# Shaping a minibinder against a 4Fe-4S ferredoxin-type protein

The target is a 4Fe-4S ferredoxin-type domain-containing protein from Syntrophobacteraceae, and the sequence here may represent just one domain of it. Its binding site combines a short strand, available for backbone pairing, with helices and loops bearing both hydrophobic and charged side chains.

Target sequence: MGATMEHTSTEIPLLRGDAGFAQEVTEGPGGDTLPLCYQCGTCTGCCPVGAVDDAFSPALIIQWIRLGLRERVLGSPKIWLCLQCHRCSFSCPQGVRFADINGTLRHMAVREGFVDAATAEKLAAVEKDLAALRCAVLERAMGKDPNTTPSTDELVREALRDLHG

Starting minibinder, 82 residues: QLRLRRNEELVASYRREYEQAPPEMRKFYRLLIRAYEAALQGTGDWEVEPDPDPNADPDNYYYDPNYPDGRPRPVVIRPRPQ

At the start, the binder's second helix lies against target Tyr38, Arg66 and Leu67, while its first strand pairs with target Leu15 and Gly17. Every structure and binding verdict here is a computed prediction, not a measurement. Each variant is made from, and compared with, the best design so far, called the template.

## Variant 1: E49V

The predicted affinity conferred by E49V roughly equals that of the template, which stays in place. Binder Glu49, in the first strand, rests against target Leu14, and valine does too. Elsewhere, binder Tyr14, Leu31 and Glu47 lose their respective contacts with target Arg66, Leu67 and Leu14. Position 49 apparently does not need its charge.

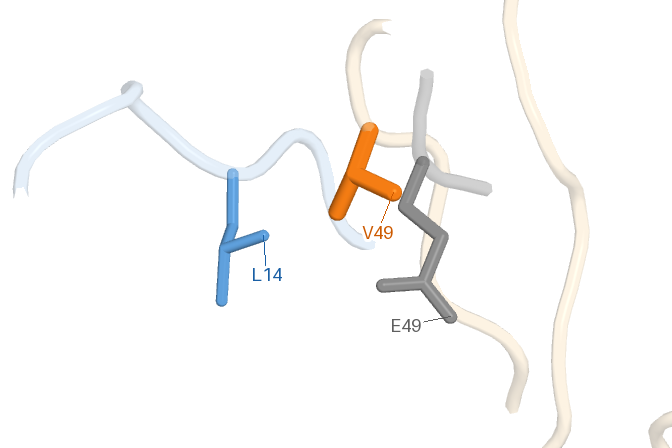
E49V beside target Leu14, with the old side chain in gray, the new one in orange and the target in blue. Throughout, dashed lines are the polar contacts of just the one model drawn; a bond that most other predictions lack is treated as absent in the text.

## Variant 2: Y67W

Y67W, applied to this binder, yields predicted binding equivalent to the template's, and is not kept. Binder Tyr67 sits in a loop against target Ile12. The variant cannot be placed reliably on the target, so what the larger ring touches is unknown.

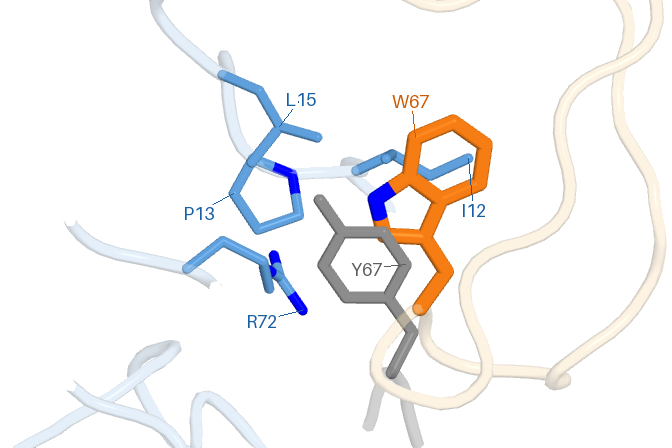
Y67W with target Ile12, Pro13, Leu15 and Arg72.

## Variant 3: D64Q

For modelled binding, D64Q is harmful. Binder Asp64, in the second strand, forms a salt bridge with target Arg72. Glutamine remains polar but lacks the negative charge, which may explain the loss, although the variant's binding geometry is uncertain. The template keeps aspartate.

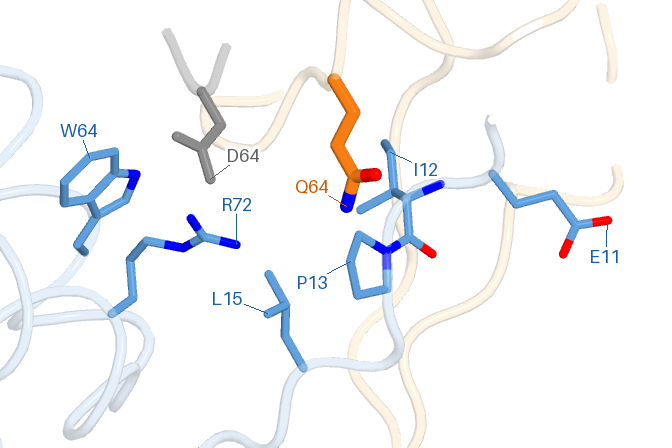
D64Q superimposed on the template's pose, with target Glu11, Ile12, Pro13, Leu15, Trp64 and Arg72.

## Variant 4: W46Q

The W46Q mutant looks like a step backward in predicted binding. Binder Trp46 pairs its backbone with target Gly17, lies against target Ala19 and Leu67, and hydrogen bonds to that leucine's backbone. The variant has no dependable modelled position. Glutamine could in principle preserve strand pairing, so the missing indole surface is a likely cause. Tryptophan stays.

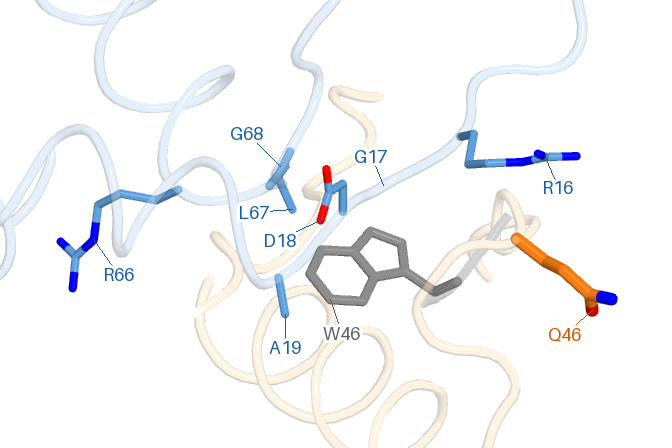
W46Q superimposed on the template's pose, with target Arg16, Gly17, Asp18, Ala19, Arg66, Leu67 and Gly68.

## Variant 5: P79R

The computed affinity conferred by P79R trails that of the template, and the mutation is dropped. Binder Pro79, in a loop near the C terminus, has no persistent contact with the target, and the variant's placement is unresolved. The contacts do not explain this result.

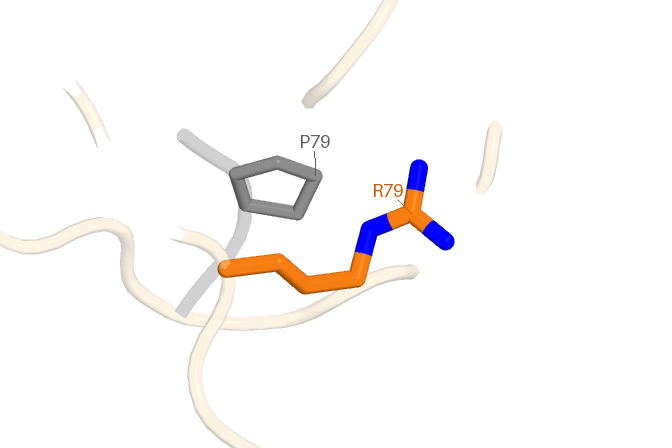
P79R superimposed on the template's pose, with no target residue near enough to draw.

## Variant 6: E17Q

E17Q yields a binder predicted to hold the target more tightly. Binder Glu17, in the first helix, only grazes target Pro35, whereas glutamine hydrogen bonds to that residue's backbone. An amide can donate a hydrogen bond to a carbonyl oxygen and a charged carboxylate cannot, which plausibly accounts for the gain. This variant becomes the template.

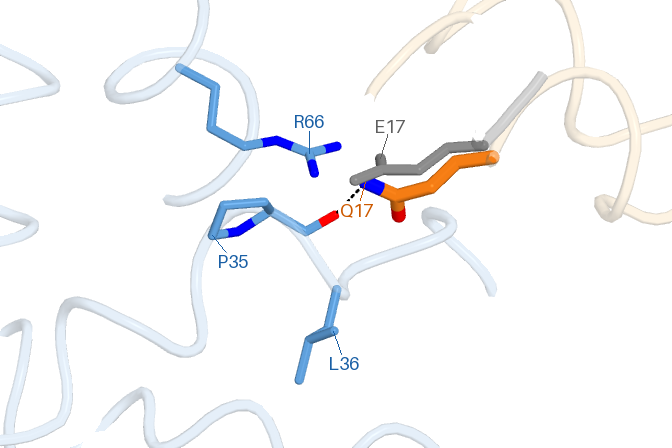
E17Q with target Pro35, Leu36 and Arg66.

## Variant 7: Y67W

For predicted binding, Y67W on the new template is inconsequential. Binder Tyr67 now lacks a consistent target partner, and tryptophan merely brushes target Leu15. A larger hydrophobic ring presumably offers little while it has so little to rest against. The template is unchanged.

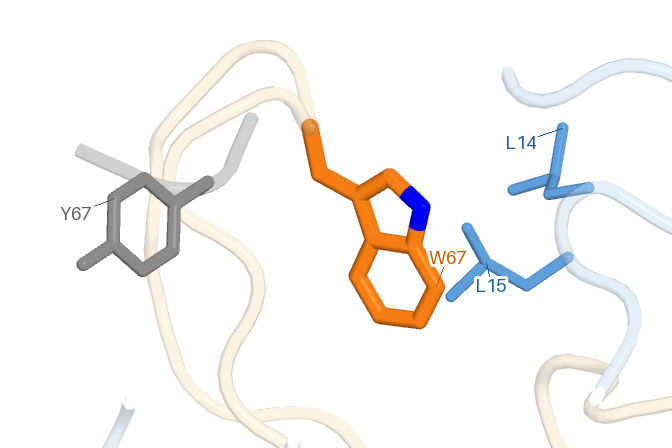
Y67W with target Leu14 and Leu15, the old binder overlaid on the new pose.

## Variant 8: Y36K

Honestly, the Y36K mutant looks like a large step backward in modelled binding. Binder Tyr36, in the second helix, contacts target Ala19 and hydrogen bonds to the backbone of target Arg66. Lysine replaces a rigid ring with a flexible chain and could bring positive charge near that arginine. Either might hurt, but the variant's geometry is too uncertain to say. Tyrosine stays.

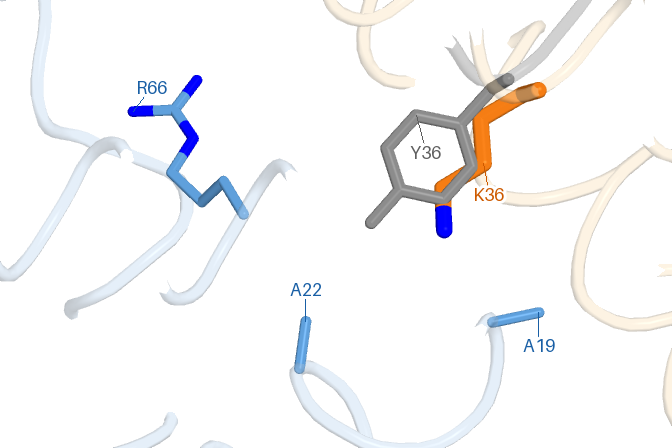
Y36K with target Ala19, Ala22 and Arg66.

## Variant 9: E47V/P50I/Y67W

The predicted affinity conferred by E47V/P50I/Y67W far exceeds that of the template. In the binder's first strand, Glu47 skims target Leu15 and Arg16, while Val47 skims only the leucine. Binder Pro50 has no stable contact in the template, but Ile50 lightly touches target Ile12, Pro13, Leu15, Trp64 and Arg72. Binder Trp67, unlike the unengaged tyrosine, settles against target Leu60 and Trp64, a hydrophobic surface well suited to an indole.

The binder also shifts. Its Leu10 meets target Ala22, and its Ser13 and Gln17 press against target Pro35, while its second helix gives up contacts with target Cys40, Gln39 and Leu67. Since Y67W alone is neutral, the gain appears to need at least one of the strand mutations, but no single change can take the credit. All three enter the template.

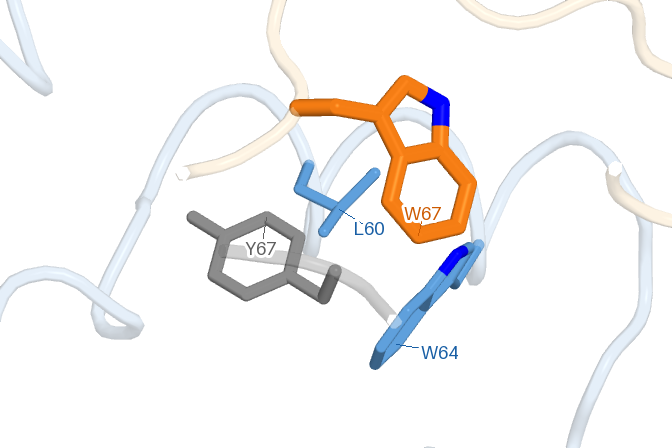
Y67W within the triple mutant, with target Leu60 and Trp64 and the old binder overlaid on the new pose.

## Variant 10: W67D

W67D, applied to this template, yields a much looser predicted binder and is discarded. Binder Trp67 covers target Leu60 and Trp64, whereas aspartate finds no lasting partner. The binder moves, losing first-helix contacts with target Ala22, Pro35 and Tyr38 while gaining others with target Gln39, Ala19 and Leu15. In this setting, a small charged residue seems a poor substitute for the ring.

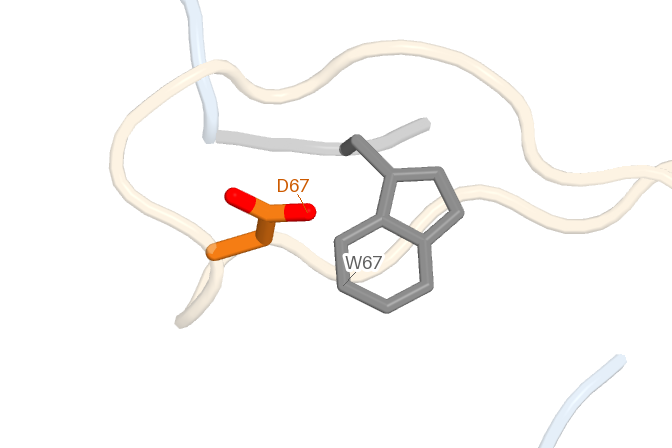
W67D with the old binder overlaid on the new pose and no target residue near enough to draw.

## Variant 11: P22S

For computed binding, P22S makes little difference and is not adopted. Binder Pro22, in the loop between the helices, leans on target Tyr38, and serine does not. Binder Gln17, Ala21 and Met25 also lose contact with that tyrosine. New contacts with target Leu67, Ala19 and Arg16 may compensate.

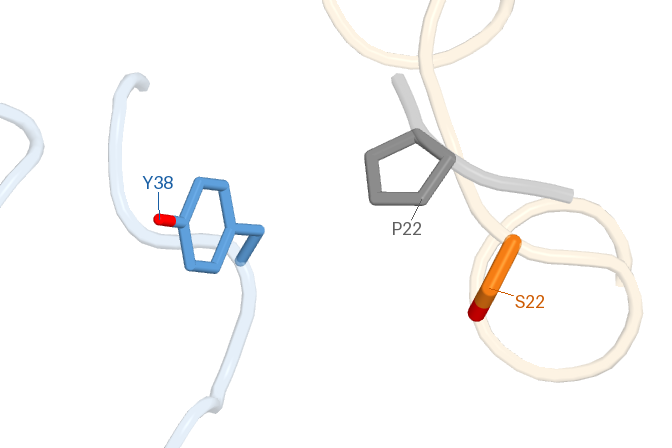
P22S beside target Tyr38.

## Variant 12: Y29V

The Y29V mutant looks like a major setback for predicted affinity. Binder Tyr29, in the second helix, lies against target Tyr38 and hydrogen bonds to target Arg66 and the backbones of target Pro35 and Cys37. Valine keeps none of this, and the binder shifts, losing first-helix packing against target Ala22 and Pro35. Tyrosine's reach and hydroxyl probably both matter, and valine also favors helices less. The template retains tyrosine.

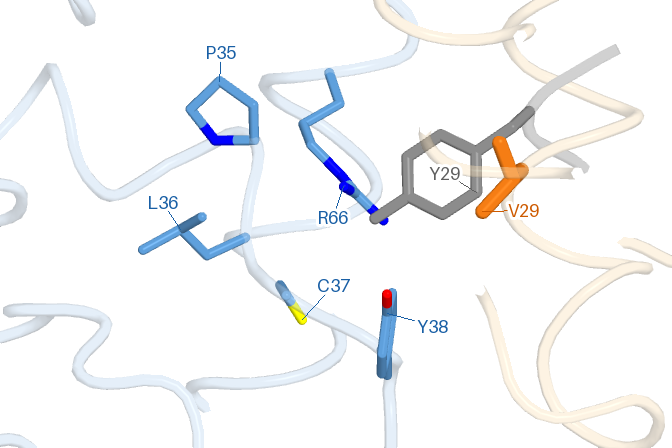
Y29V with target Pro35, Leu36, Cys37, Tyr38 and Arg66.

## Variant 13: R6K

The expected affinity with R6K about matches that of the template, which is retained. Binder Arg6, in the first helix, lies against target Gln23, while lysine makes only glancing contact with target Gln23 and Glu27. Both are long and positively charged, and arginine's closer packing seems to add little.

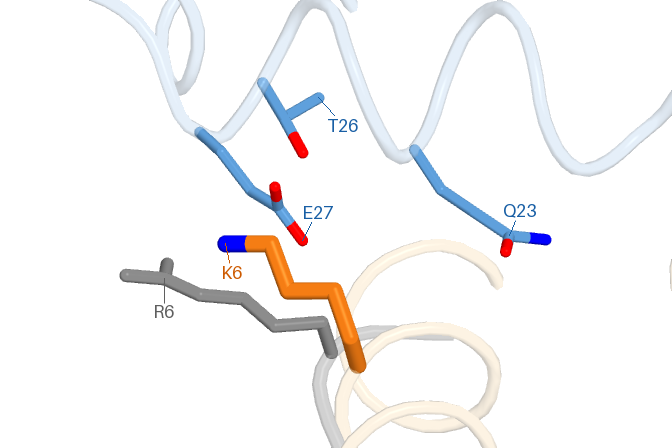
R6K with target Gln23, Thr26 and Glu27.

## Variant 14: I77Y

I77Y yields a far weaker binder in the predictions. Binder Ile77, in the third strand, nestles against target Leu67, a contact tyrosine fails to maintain. Binder Gln17 also loses packing against target Pro35 and its hydrogen bond to target Tyr38, and the second helix's contacts rearrange. The spot may fit a compact aliphatic group better than an aromatic ring. Isoleucine stays.

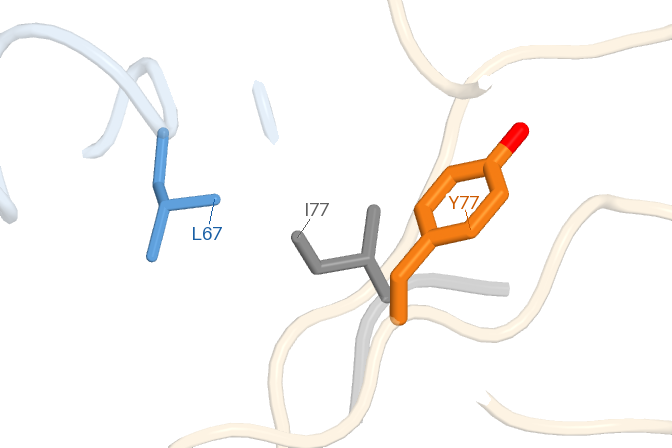
I77Y beside target Leu67.

## Variant 15: N60D

For predicted binding, N60D is beneficial, and it joins the template. Neither asparagine nor aspartate at this binder loop position consistently touches the target. Elsewhere, binder Gly44 gains a backbone hydrogen bond with target Ala19, and binder Asp45 comes against target Arg16. The effect may be indirect, but both contacts also appear with the neutral P22S, so they do not fully explain it.

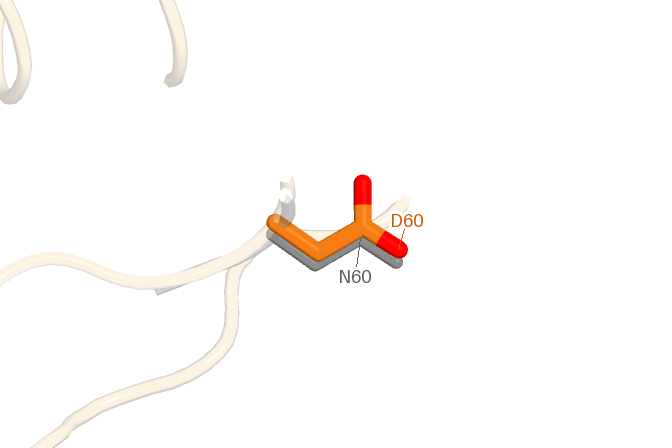
N60D, with no target residue close enough to show.

## Variant 16: Q17E/L32M/D45P

Honestly, the Q17E/L32M/D45P mutant looks like a long step backward in computed affinity. In the template, binder Gln17 contacts target Pro35 and Leu36 and hydrogen bonds to target Tyr38. Binder Leu32, in the second helix, rests on target Arg66, and binder Asp45, in the first strand, forms a salt bridge with target Arg16.

No reliable arrangement emerges for the variant. Q17E reverses an earlier gain, methionine adds flexibility, and proline removes a charge and may distort the strand. Their shares of the loss cannot be separated, and none is kept.

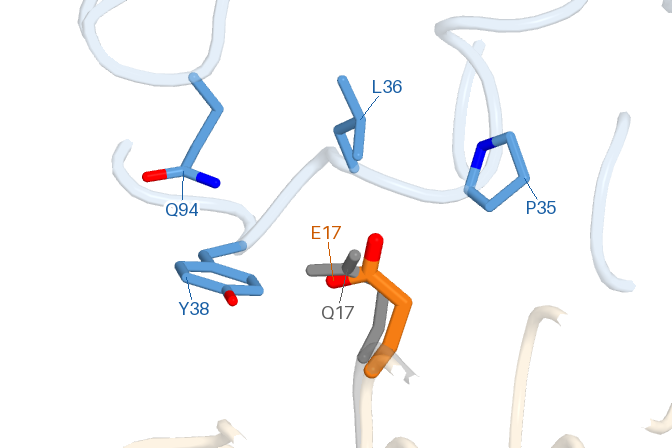
Q17E within the triple mutant, superimposed on the template's pose, with target Pro35, Leu36, Tyr38 and Gln94.

## Variant 17: E49I/Y62K/I77W

The modelled affinity conferred by E49I/Y62K/I77W falls far behind that of the template, which stands. Binder position 49 trades target Leu14 for Ile12. In the second strand, binder Lys62 loses the tyrosine's hydrogen bond to target Gln63. Binder Trp77 only brushes target Leu67, where isoleucine fits closely.

The binder shifts, gaining a salt bridge from its Arg3 to target Asp18 but losing contacts with target Ala22 and Tyr38. Trouble with a bulky ring at position 77 would agree with I77Y, although the other mutations may contribute.

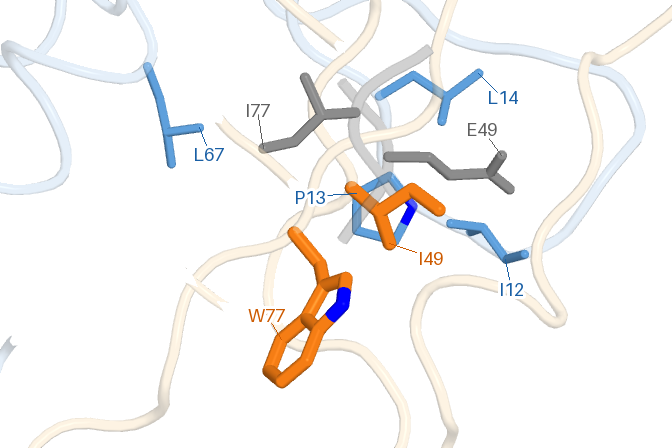
E49I and I77W with target Ile12, Pro13, Leu14 and Leu67.

## Variant 18: P68T

P68T, applied to this binder, yields predicted binding on a par with the template's, and is not carried forward. Binder Pro68, in a loop, sits against target Ala55, while threonine lightly touches target Asp54, Ala55 and Leu60. The proline ring appears dispensable here.

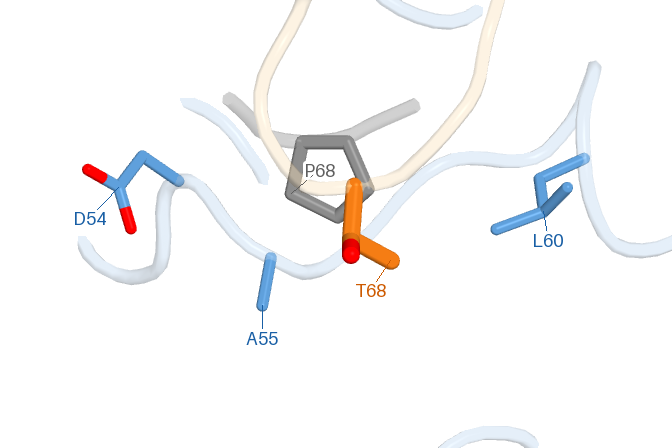
P68T with target Asp54, Ala55 and Leu60.

## The final design: E17Q/E47V/P50I/N60D/Y67W

The best design is variant 15. It is predicted to bind far better than the starting minibinder, and its interface is modelled with confidence.

Final sequence: QLRLRRNEELVASYRRQYEQAPPEMRKFYRLLIRAYEAALQGTGDWVVEIDPDPNADPDDYYYDPNWPDGRPRPVVIRPRPQ

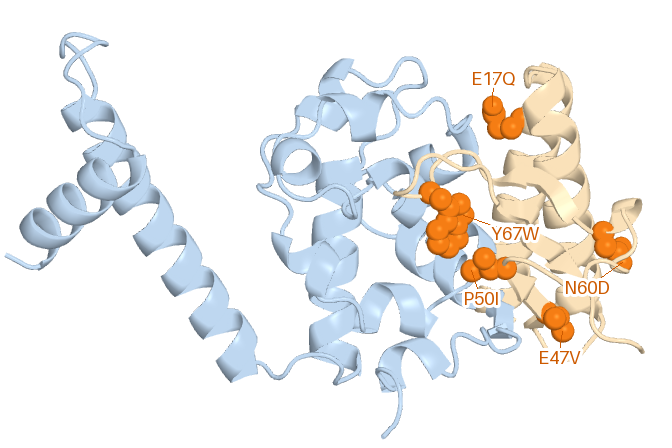
The whole final complex, with the target in pale blue, the binder in pale orange and side chains that differ from the start as orange spheres.

## What this target wants from a binder

In the binder's helices, the predictions favor side chains that combine packing with hydrogen bonding. These are a neutral amide at position 17, near target Pro35 and Tyr38, and tyrosines at positions 29 and 36, which reach the target's backbone.

They also favor a strand paired with target Leu15 and Gly17, supported by hydrophobic groups of suitable shape. Binder Trp46 and the more compact Ile77 both meet target Leu67. Binder Trp67 lies against target Leu60, and its benefit appears only in designs that also carry Val47 and Ile50. Away from direct contact, aspartate is preferred to asparagine at binder position 60, and proline to arginine at 79, for unclear reasons.

The predictions argue against replacing the binder's rings with valine at 29, lysine at 36, glutamine at 46 or aspartate at 67, and against glutamate at 17 or a bulky aromatic at 77. Replacing binder Asp64 with glutamine is also unfavorable in the starting design, although its salt bridge is absent from the final interface. Binder positions 6, 22, 49 and 68 tolerate the single substitutions tried and appear to offer the most freedom.